Client: The target is a bacterial pathogenicity island protein, and I have a 66-residue minibinder for it.

Target sequence: MQSIAEKETYHLPTEHLQVFNVIKNTSNKYITKTKILNQLGYEYNSSNERWLRRVINSLVYHYGYPIGCSYKPSERGYYILRQNKKSNKR

Starting binder: NITKEVFEELLKNVPLSPEVREDLVMMAKVMKKYGISLEEFIKGFEGIFSKKELEELYKKVMEVEN

Folding the sequences together gives this model.
Amino acid sequence: MQSIAEKETYHLPTEHLQVFNVIKNTSNKYITKTKILNQLGYEYNSSNERWLRRVINSLVYHYGYPIGCSYKPSERGYYILRQNKKSNKR
Amino acid sequence: NITKEVFEELLKNVPLSPEVREDLVMMAKVMKKYGISLEEFIKGFEGIFSKKELEELYKKVMEVEN
Repeated sequence: MQSIAEKETYHLPTEHLQVFNVIKNTSNKYITKTKILNQLGYEYNSSNERWLRRVINSLVYHYGYPIGCSYKPSERGYYILRQNKKSNKR
Repeated sequence: NITKEVFEELLKNVPLSPEVREDLVMMAKVMKKYGISLEEFIKGFEGIFSKKELEELYKKVMEVEN
């Protein structure tokens, strides 16, 4: 009955797990596609960027992970929604 | 899929790169499913749309839920 404390991540394809872990483990909270690719050993180009977008979209649409996106310059990139209280100013 | 139609209506009026378009569509889904705040949405996309346009998009996306 009880088994794995965190389910579902063990069922991700290897590519999805690698991308998810890079986003999850980033110390900066936000991580750009360029940095994700670099950490995976890929150069940034249009083919690799398109591949990365497909993986991120699959994580969100197929596997249901809460990955957000920001285009704010100092917070540019993808992040994992933590369900922390989103205080508006308080 | 009503969320898709709301998103398509928005995109018809604004030419977007494929990258931005896909990120915005994904963000709309995440907003409905996980409750991203309006403030967080505006901060993330204010350089692409005006604050007012983002407020309109957010309201339309959240209204589509029911």

What does the site look like?

Consultant: The target offers a helical face bearing Arg53, Val60 and Tyr61, beside strands carrying Cys69, Tyr78 and Tyr79 and loops carrying Pro66, Tyr71 and Leu81. The binder's second and third helices lie across it. All structures and effects on binding here are computed from a model's assessment of the interface, not measured.

Client: What does Glu65Pro do to the binder?

Consultant: Glu65 sits in a loop with no lasting target contact. The mutant is predicted to bind more tightly and becomes the working design. Pro65 makes no lasting contact either. Binder Phe45 gains contact with target Cys69, but the contacts don't clearly explain the benefit.

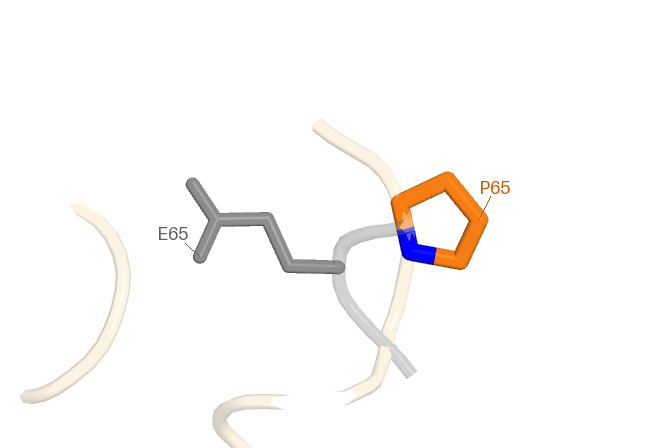
Glu65Pro, with no target residue near enough to draw; close-ups show old side chains in gray, new ones in orange and target residues in blue. Each close-up shows one of several predicted models, with close polar atoms joined by dashes; the description keeps to bonds found in a majority of the models.

Client: And Glu40Trp?

Consultant: Glu40, on helix 3, hydrogen-bonds to target Tyr79. The mutation is predicted to be deleterious and is dropped. Tryptophan finds no steady partner, so the lost bond is the likely cost.

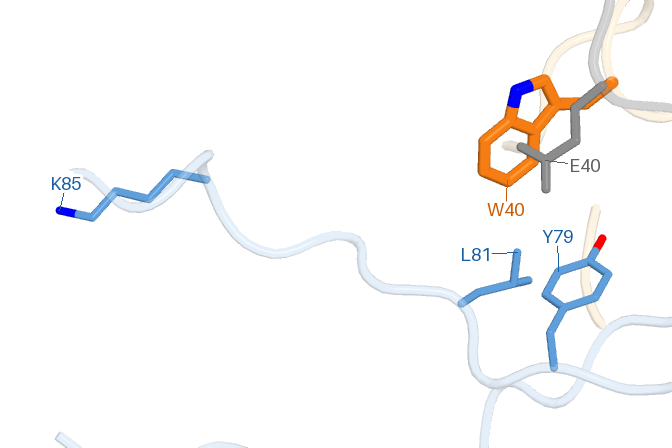
Glu40Trp beside target Tyr79, Leu81 and Lys85.

Client: What about Val20Asp + Met27Thr?

Consultant: On helix 2, Val20 touches target Tyr71 and Met27 covers target Gly68. This mutant is predicted to bind more weakly, so neither stays. The binder shifts, Asp20 forms a salt bridge with target Arg76, and Thr27 hydrogen-bonds to the target's Cys69 backbone. These bonds may not repay the cost of stripping water from polar groups, though the two effects can't be separated.

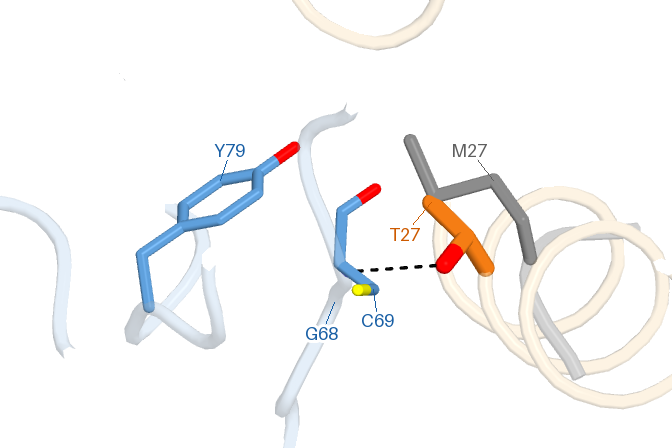
Met27Thr with target Gly68, Cys69 and Tyr79.

Client: How does Glu19Trp + Asp23Asn fare?

Consultant: Both are on helix 2. Glu19 lies near the like-charged target Glu49, while Asp23 touches target Cys69 and hydrogen-bonds to target Tyr71 and Tyr78. The pair is predicted to bind far more weakly and is discarded. The binder can't be placed reliably, so there are no new contacts to interpret. Either added bulk or disturbed tyrosine bonds could be responsible.

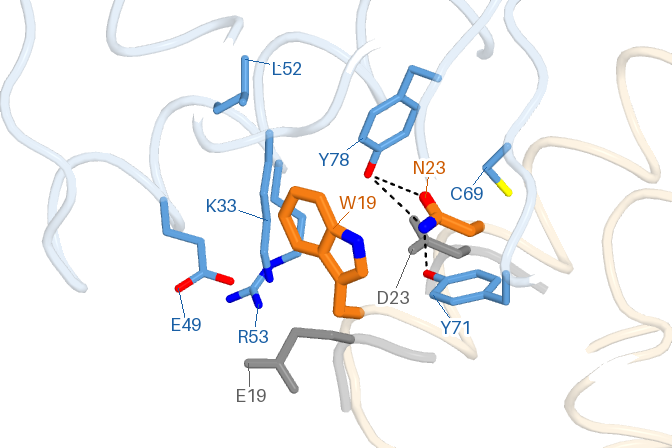
Glu19Trp + Asp23Asn among target residues including Glu49, Arg53, Tyr71 and Tyr78.

Client: And Asp23Ser alone?

Consultant: Asp23 bridges those two target tyrosines. Serine is predicted to be deleterious, so aspartate stays. Ser23 keeps the bond to target Tyr71 but loses Tyr78, suggesting that a short hydroxyl can't replace a carboxylate able to accept bonds from both.

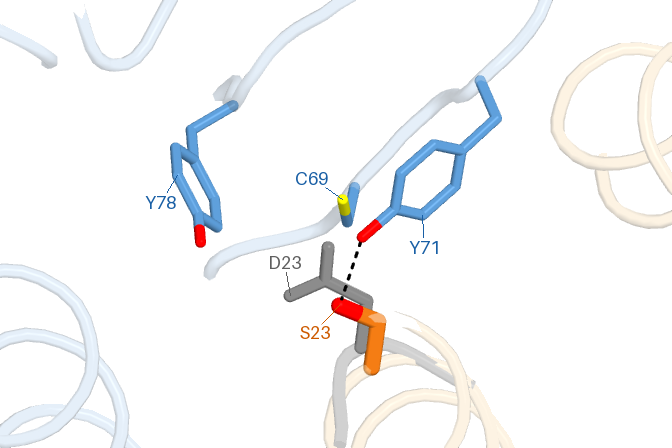
Asp23Ser with target Cys69, Tyr71 and Tyr78.

Client: What happens with Met27Asn?

Consultant: Met27 lies over Gly68 in a target strand. The mutant is predicted to bind more weakly and is set aside. Like threonine earlier, Asn27 hydrogen-bonds to the target's Cys69 backbone. A long nonpolar side chain probably fills the space above the glycine better.

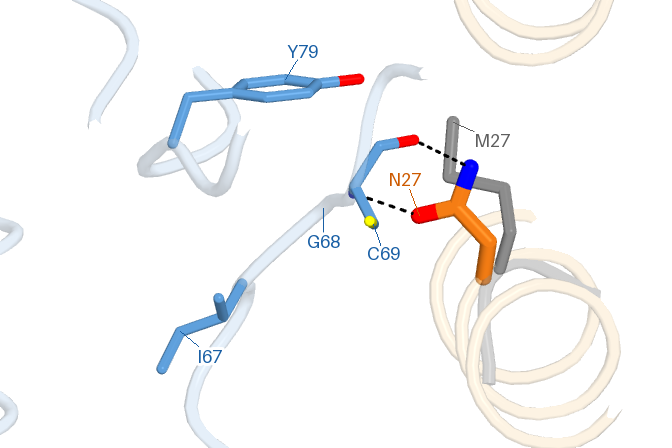
Met27Asn against target Ile67, Gly68, Cys69 and Tyr79.

Client: And Tyr34Thr?

Consultant: Tyr34, ending helix 2, hydrogen-bonds to the target's Gly64 backbone and rests against its Tyr65, Pro66 and Leu81. The change is predicted to be deleterious and isn't kept. Threonine only grazes the last two, apparently lacking the ring's reach and surface.

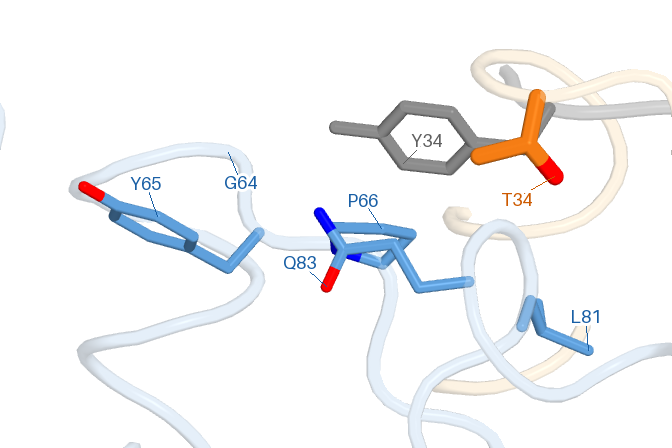
Tyr34Thr near target Gly64, Tyr65, Pro66 and Leu81.

Client: What does Glu22Ala do?

Consultant: Glu22, on helix 2, forms a salt bridge with target Arg53. Alanine is predicted to be neutral, and the working design stands. Ala22 still touches the arginine, so the charge pairing seems to add little, as is common for exposed salt bridges.

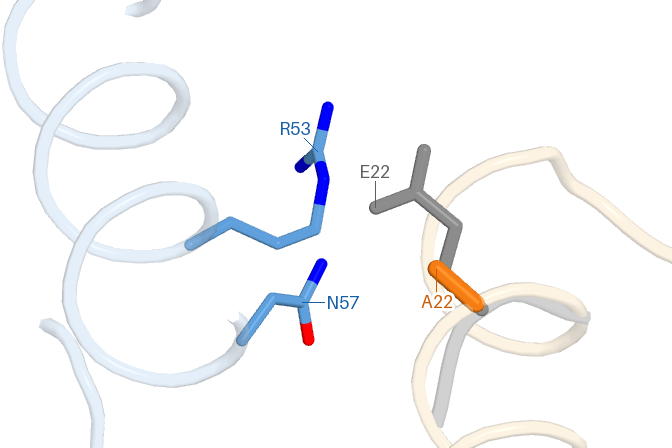
Glu22Ala with target Arg53 and Asn57.

Client: How about Met26Val?

Consultant: From the middle of helix 2, Met26 reaches target Ile56, Val60, Tyr61 and Tyr78. The mutation is predicted to be beneficial and joins the working design. Val26 touches target Asn57 and Val60, while binder Val25 meets target Tyr61 and binder Asp23 pairs with target Lys33. The smaller residue may let the helix settle differently.

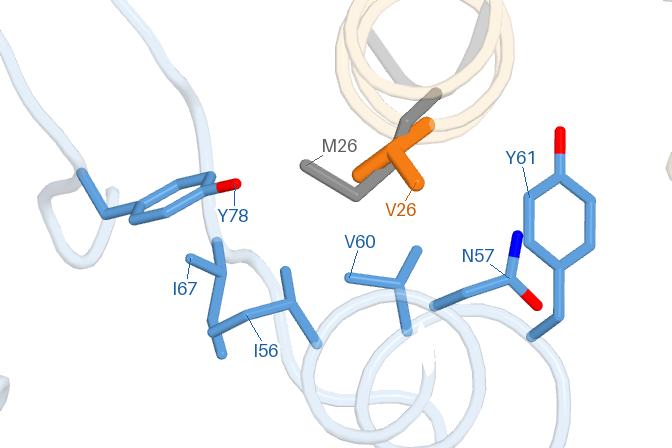
Met26Val among target Ile56, Asn57, Val60, Tyr61 and Tyr78.

Client: And Thr3Val?

Consultant: Thr3, in the binder's opening loop, just brushes target Tyr61. With valine the design is predicted to bind more weakly, so threonine remains. Val3 has no steady contact, but so small a difference hardly explains the result.

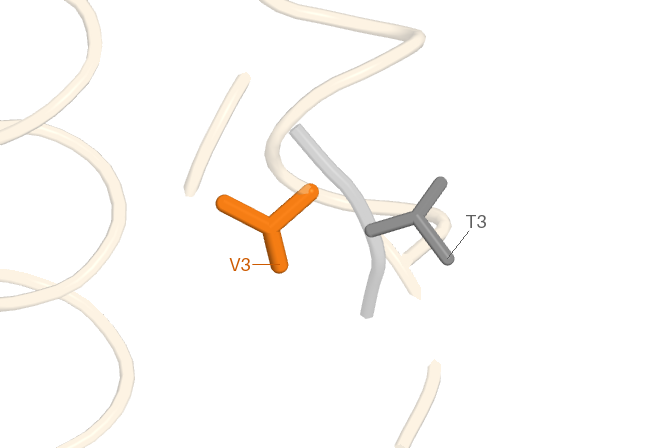
Thr3Val, with the old binder overlaid on the new pose and no target residue near enough to draw.

Client: What about Ile36Val?

Consultant: Ile36, in the loop after helix 2, leans on target Leu81. Predicted binding is about unchanged, and the working design keeps isoleucine. Valine reaches the same leucine, so the extra carbon looks dispensable.

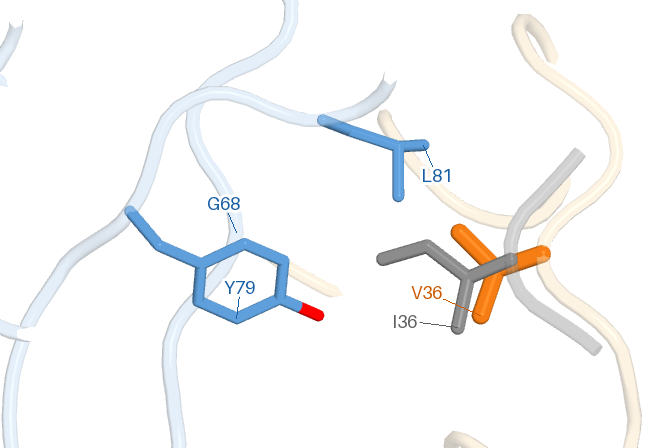
Ile36Val with target Gly68, Tyr79 and Leu81.

Client: And Ile2Val + Val20Ile?

Consultant: Ile2, in the opening loop, skims target Tyr61, and Val20 touches target Tyr71. Together the mutations are predicted to be deleterious, and both are dropped. Val2 loses its contact, Ile20 keeps its own, and binder Met27 leaves target Cys69. Extra bulk at 20 might nudge the helix, but neither mutation is isolated.

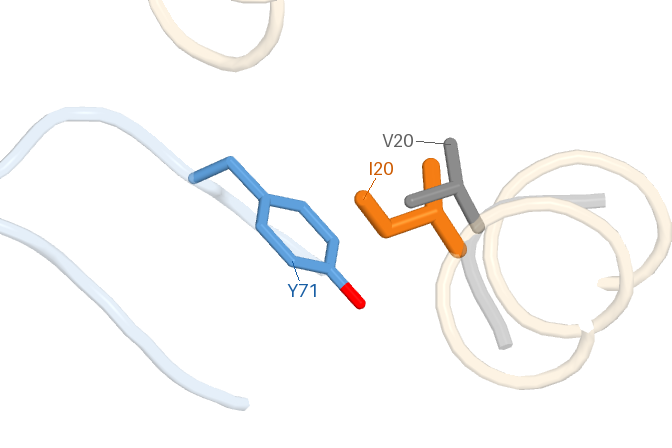
Val20Ile beside target Tyr71.

Client: What does Lys4Ser + Val26Tyr give?

Consultant: Lys4, on helix 1, lies against target Tyr61, and Val26 meets target Asn57 and Val60. The mutant is predicted to bind far more weakly and is rejected. Ser4 loses contact. Tyr26 reaches target Ile67, Cys69 and Tyr78, while binder Asp23 loses its bond to that tyrosine. The large ring may disrupt its neighbours, though losing Lys4 could also matter.

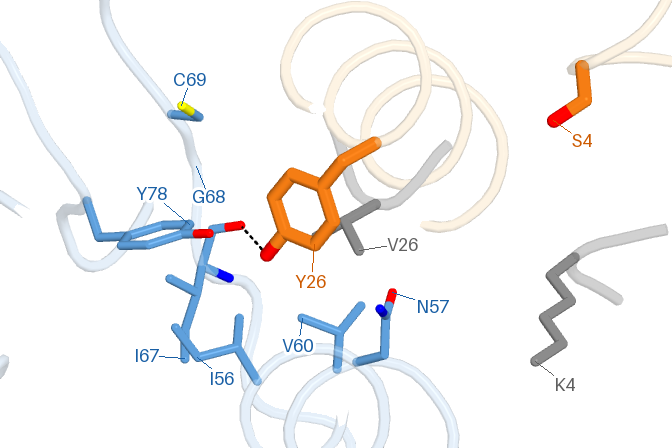
Lys4Ser + Val26Tyr, with target residues including Ile56, Val60, Ile67, Cys69 and Tyr78.

Client: And Lys4Ile + Glu22Thr?

Consultant: Lys4 touches target Tyr61, and Glu22 pairs with target Arg53. This combination is predicted to be strongly deleterious and isn't kept. Both new residues still touch those partners, but the salt bridge goes, as does binder Met27's contact with target Cys69. Since alanine at 22 was tolerated, I suspect the loss of Lys4 or threonine's poor fit in helices more than the bridge.

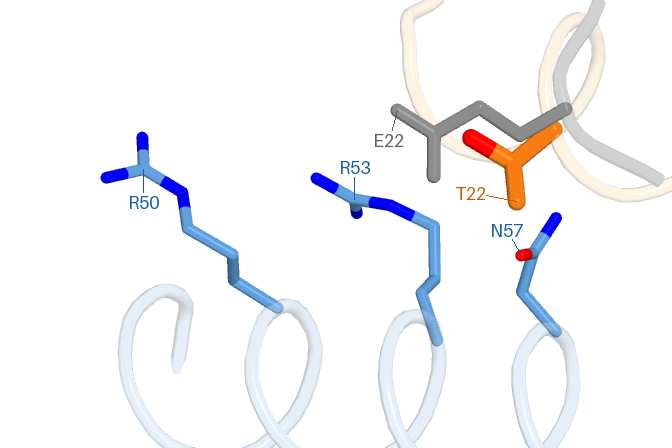
Glu22Thr with target Arg50, Arg53 and Asn57.

Client: How does Lys29Tyr + Phe45Trp fare?

Consultant: Lys29, on helix 2, lies across target Val60 and Tyr61. Phe45, on helix 3, touches target Cys69 and Tyr71. The mutant is predicted to bind more tightly and becomes the working design. Tyr29 keeps the same partners, while Trp45 stays against Tyr71 and hydrogen-bonds to the Cys69 backbone. Added aromatic surface, the new bond or both may outweigh binder Asp23's lost links to target Lys33 and Tyr78.

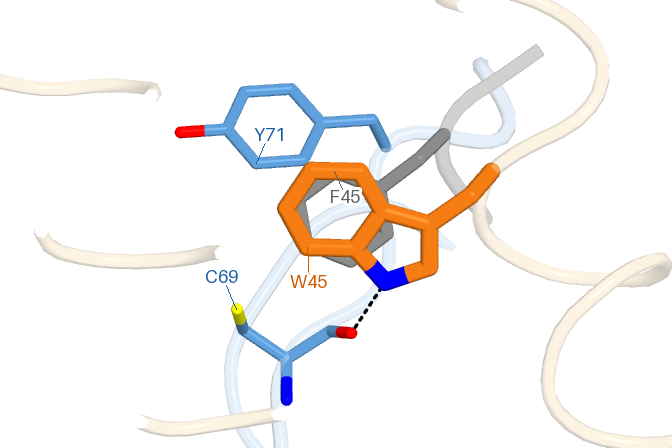
Phe45Trp with target Cys69 and Tyr71.

Client: What about Tyr29Met + Gly35Ala?

Consultant: Tyr29 covers target Val60 and Tyr61, and loop residue Gly35 has no steady contact. The pair is predicted to be deleterious, so the working design stands. Met29 keeps both partners and Ala35 gains none, but binder Val26 loses target Tyr61. Either the ring or glycine's freedom to turn may be missed.

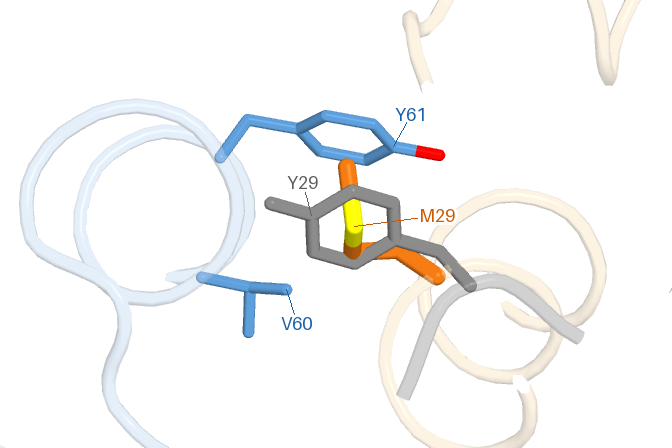
Tyr29Met against target Val60 and Tyr61.

Client: And Val26Met + Ile36Val?

Consultant: Val26 now touches target Val60 and Tyr61, and Ile36 meets target Leu81. This mutant is predicted to bind more tightly, and both mutations are kept. Met26 adds target Ile56 and Tyr78, Val36 holds the leucine, and binder Asp23 regains its bond to Tyr78. Ile36Val was neutral earlier, which points to methionine without proving it. Valine previously beat methionine at 26, so the preference may depend on the surrounding residues.

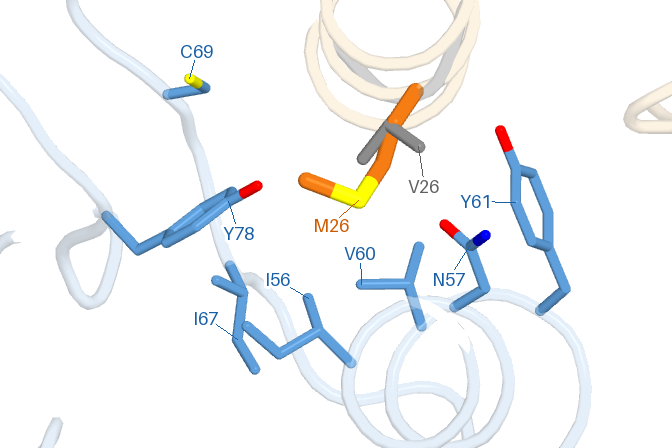
Val26Met among target Ile56, Val60, Tyr61 and Tyr78.

Client: Which design ranks highest overall?

Consultant: That last one, which differs from the start by Lys29Tyr + Ile36Val + Phe45Trp + Glu65Pro. It is predicted to bind far more tightly than the starting binder, with a confidently modelled interface.

Final sequence: NITKEVFEELLKNVPLSPEVREDLVMMAYVMKKYGVSLEEFIKGWEGIFSKKELEELYKKVMEVPN

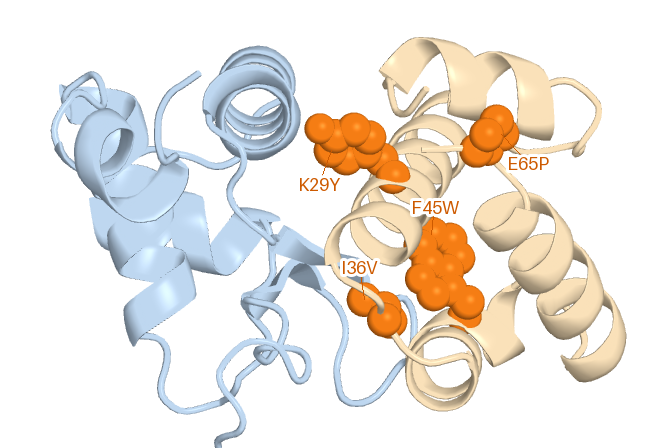
The final complex, with the target pale blue, the binder pale orange and side chains that differ from the start as orange spheres.

Client: So what does this target want from a binder?

Consultant: The predictions favor a largely nonpolar face on helix 2: Val20 against target Tyr71, Met27 over target Gly68, and Met26 and Tyr29 on target Val60 and Tyr61, with valine an option at 26 depending on context. Alongside these, they favor Trp45 by target Cys69 and Tyr71, Tyr34 against the loop around target Pro66, and valine or isoleucine at 36. The polar anchors worth keeping are Asp23, for target Tyr71 and Tyr78, and Glu40, for target Tyr79. Pro65 is favored for unclear reasons, while Glu22's charge looks optional.

They argue against short polar residues at 27, shrinking 23 or 34, and tryptophan at 40. Tyrosine at 26 and changes at binder positions 2 to 4 also look risky, though most of that evidence comes from paired mutations. A new hydrogen bond alone is no assurance of tighter predicted binding, especially where it replaces nonpolar contact.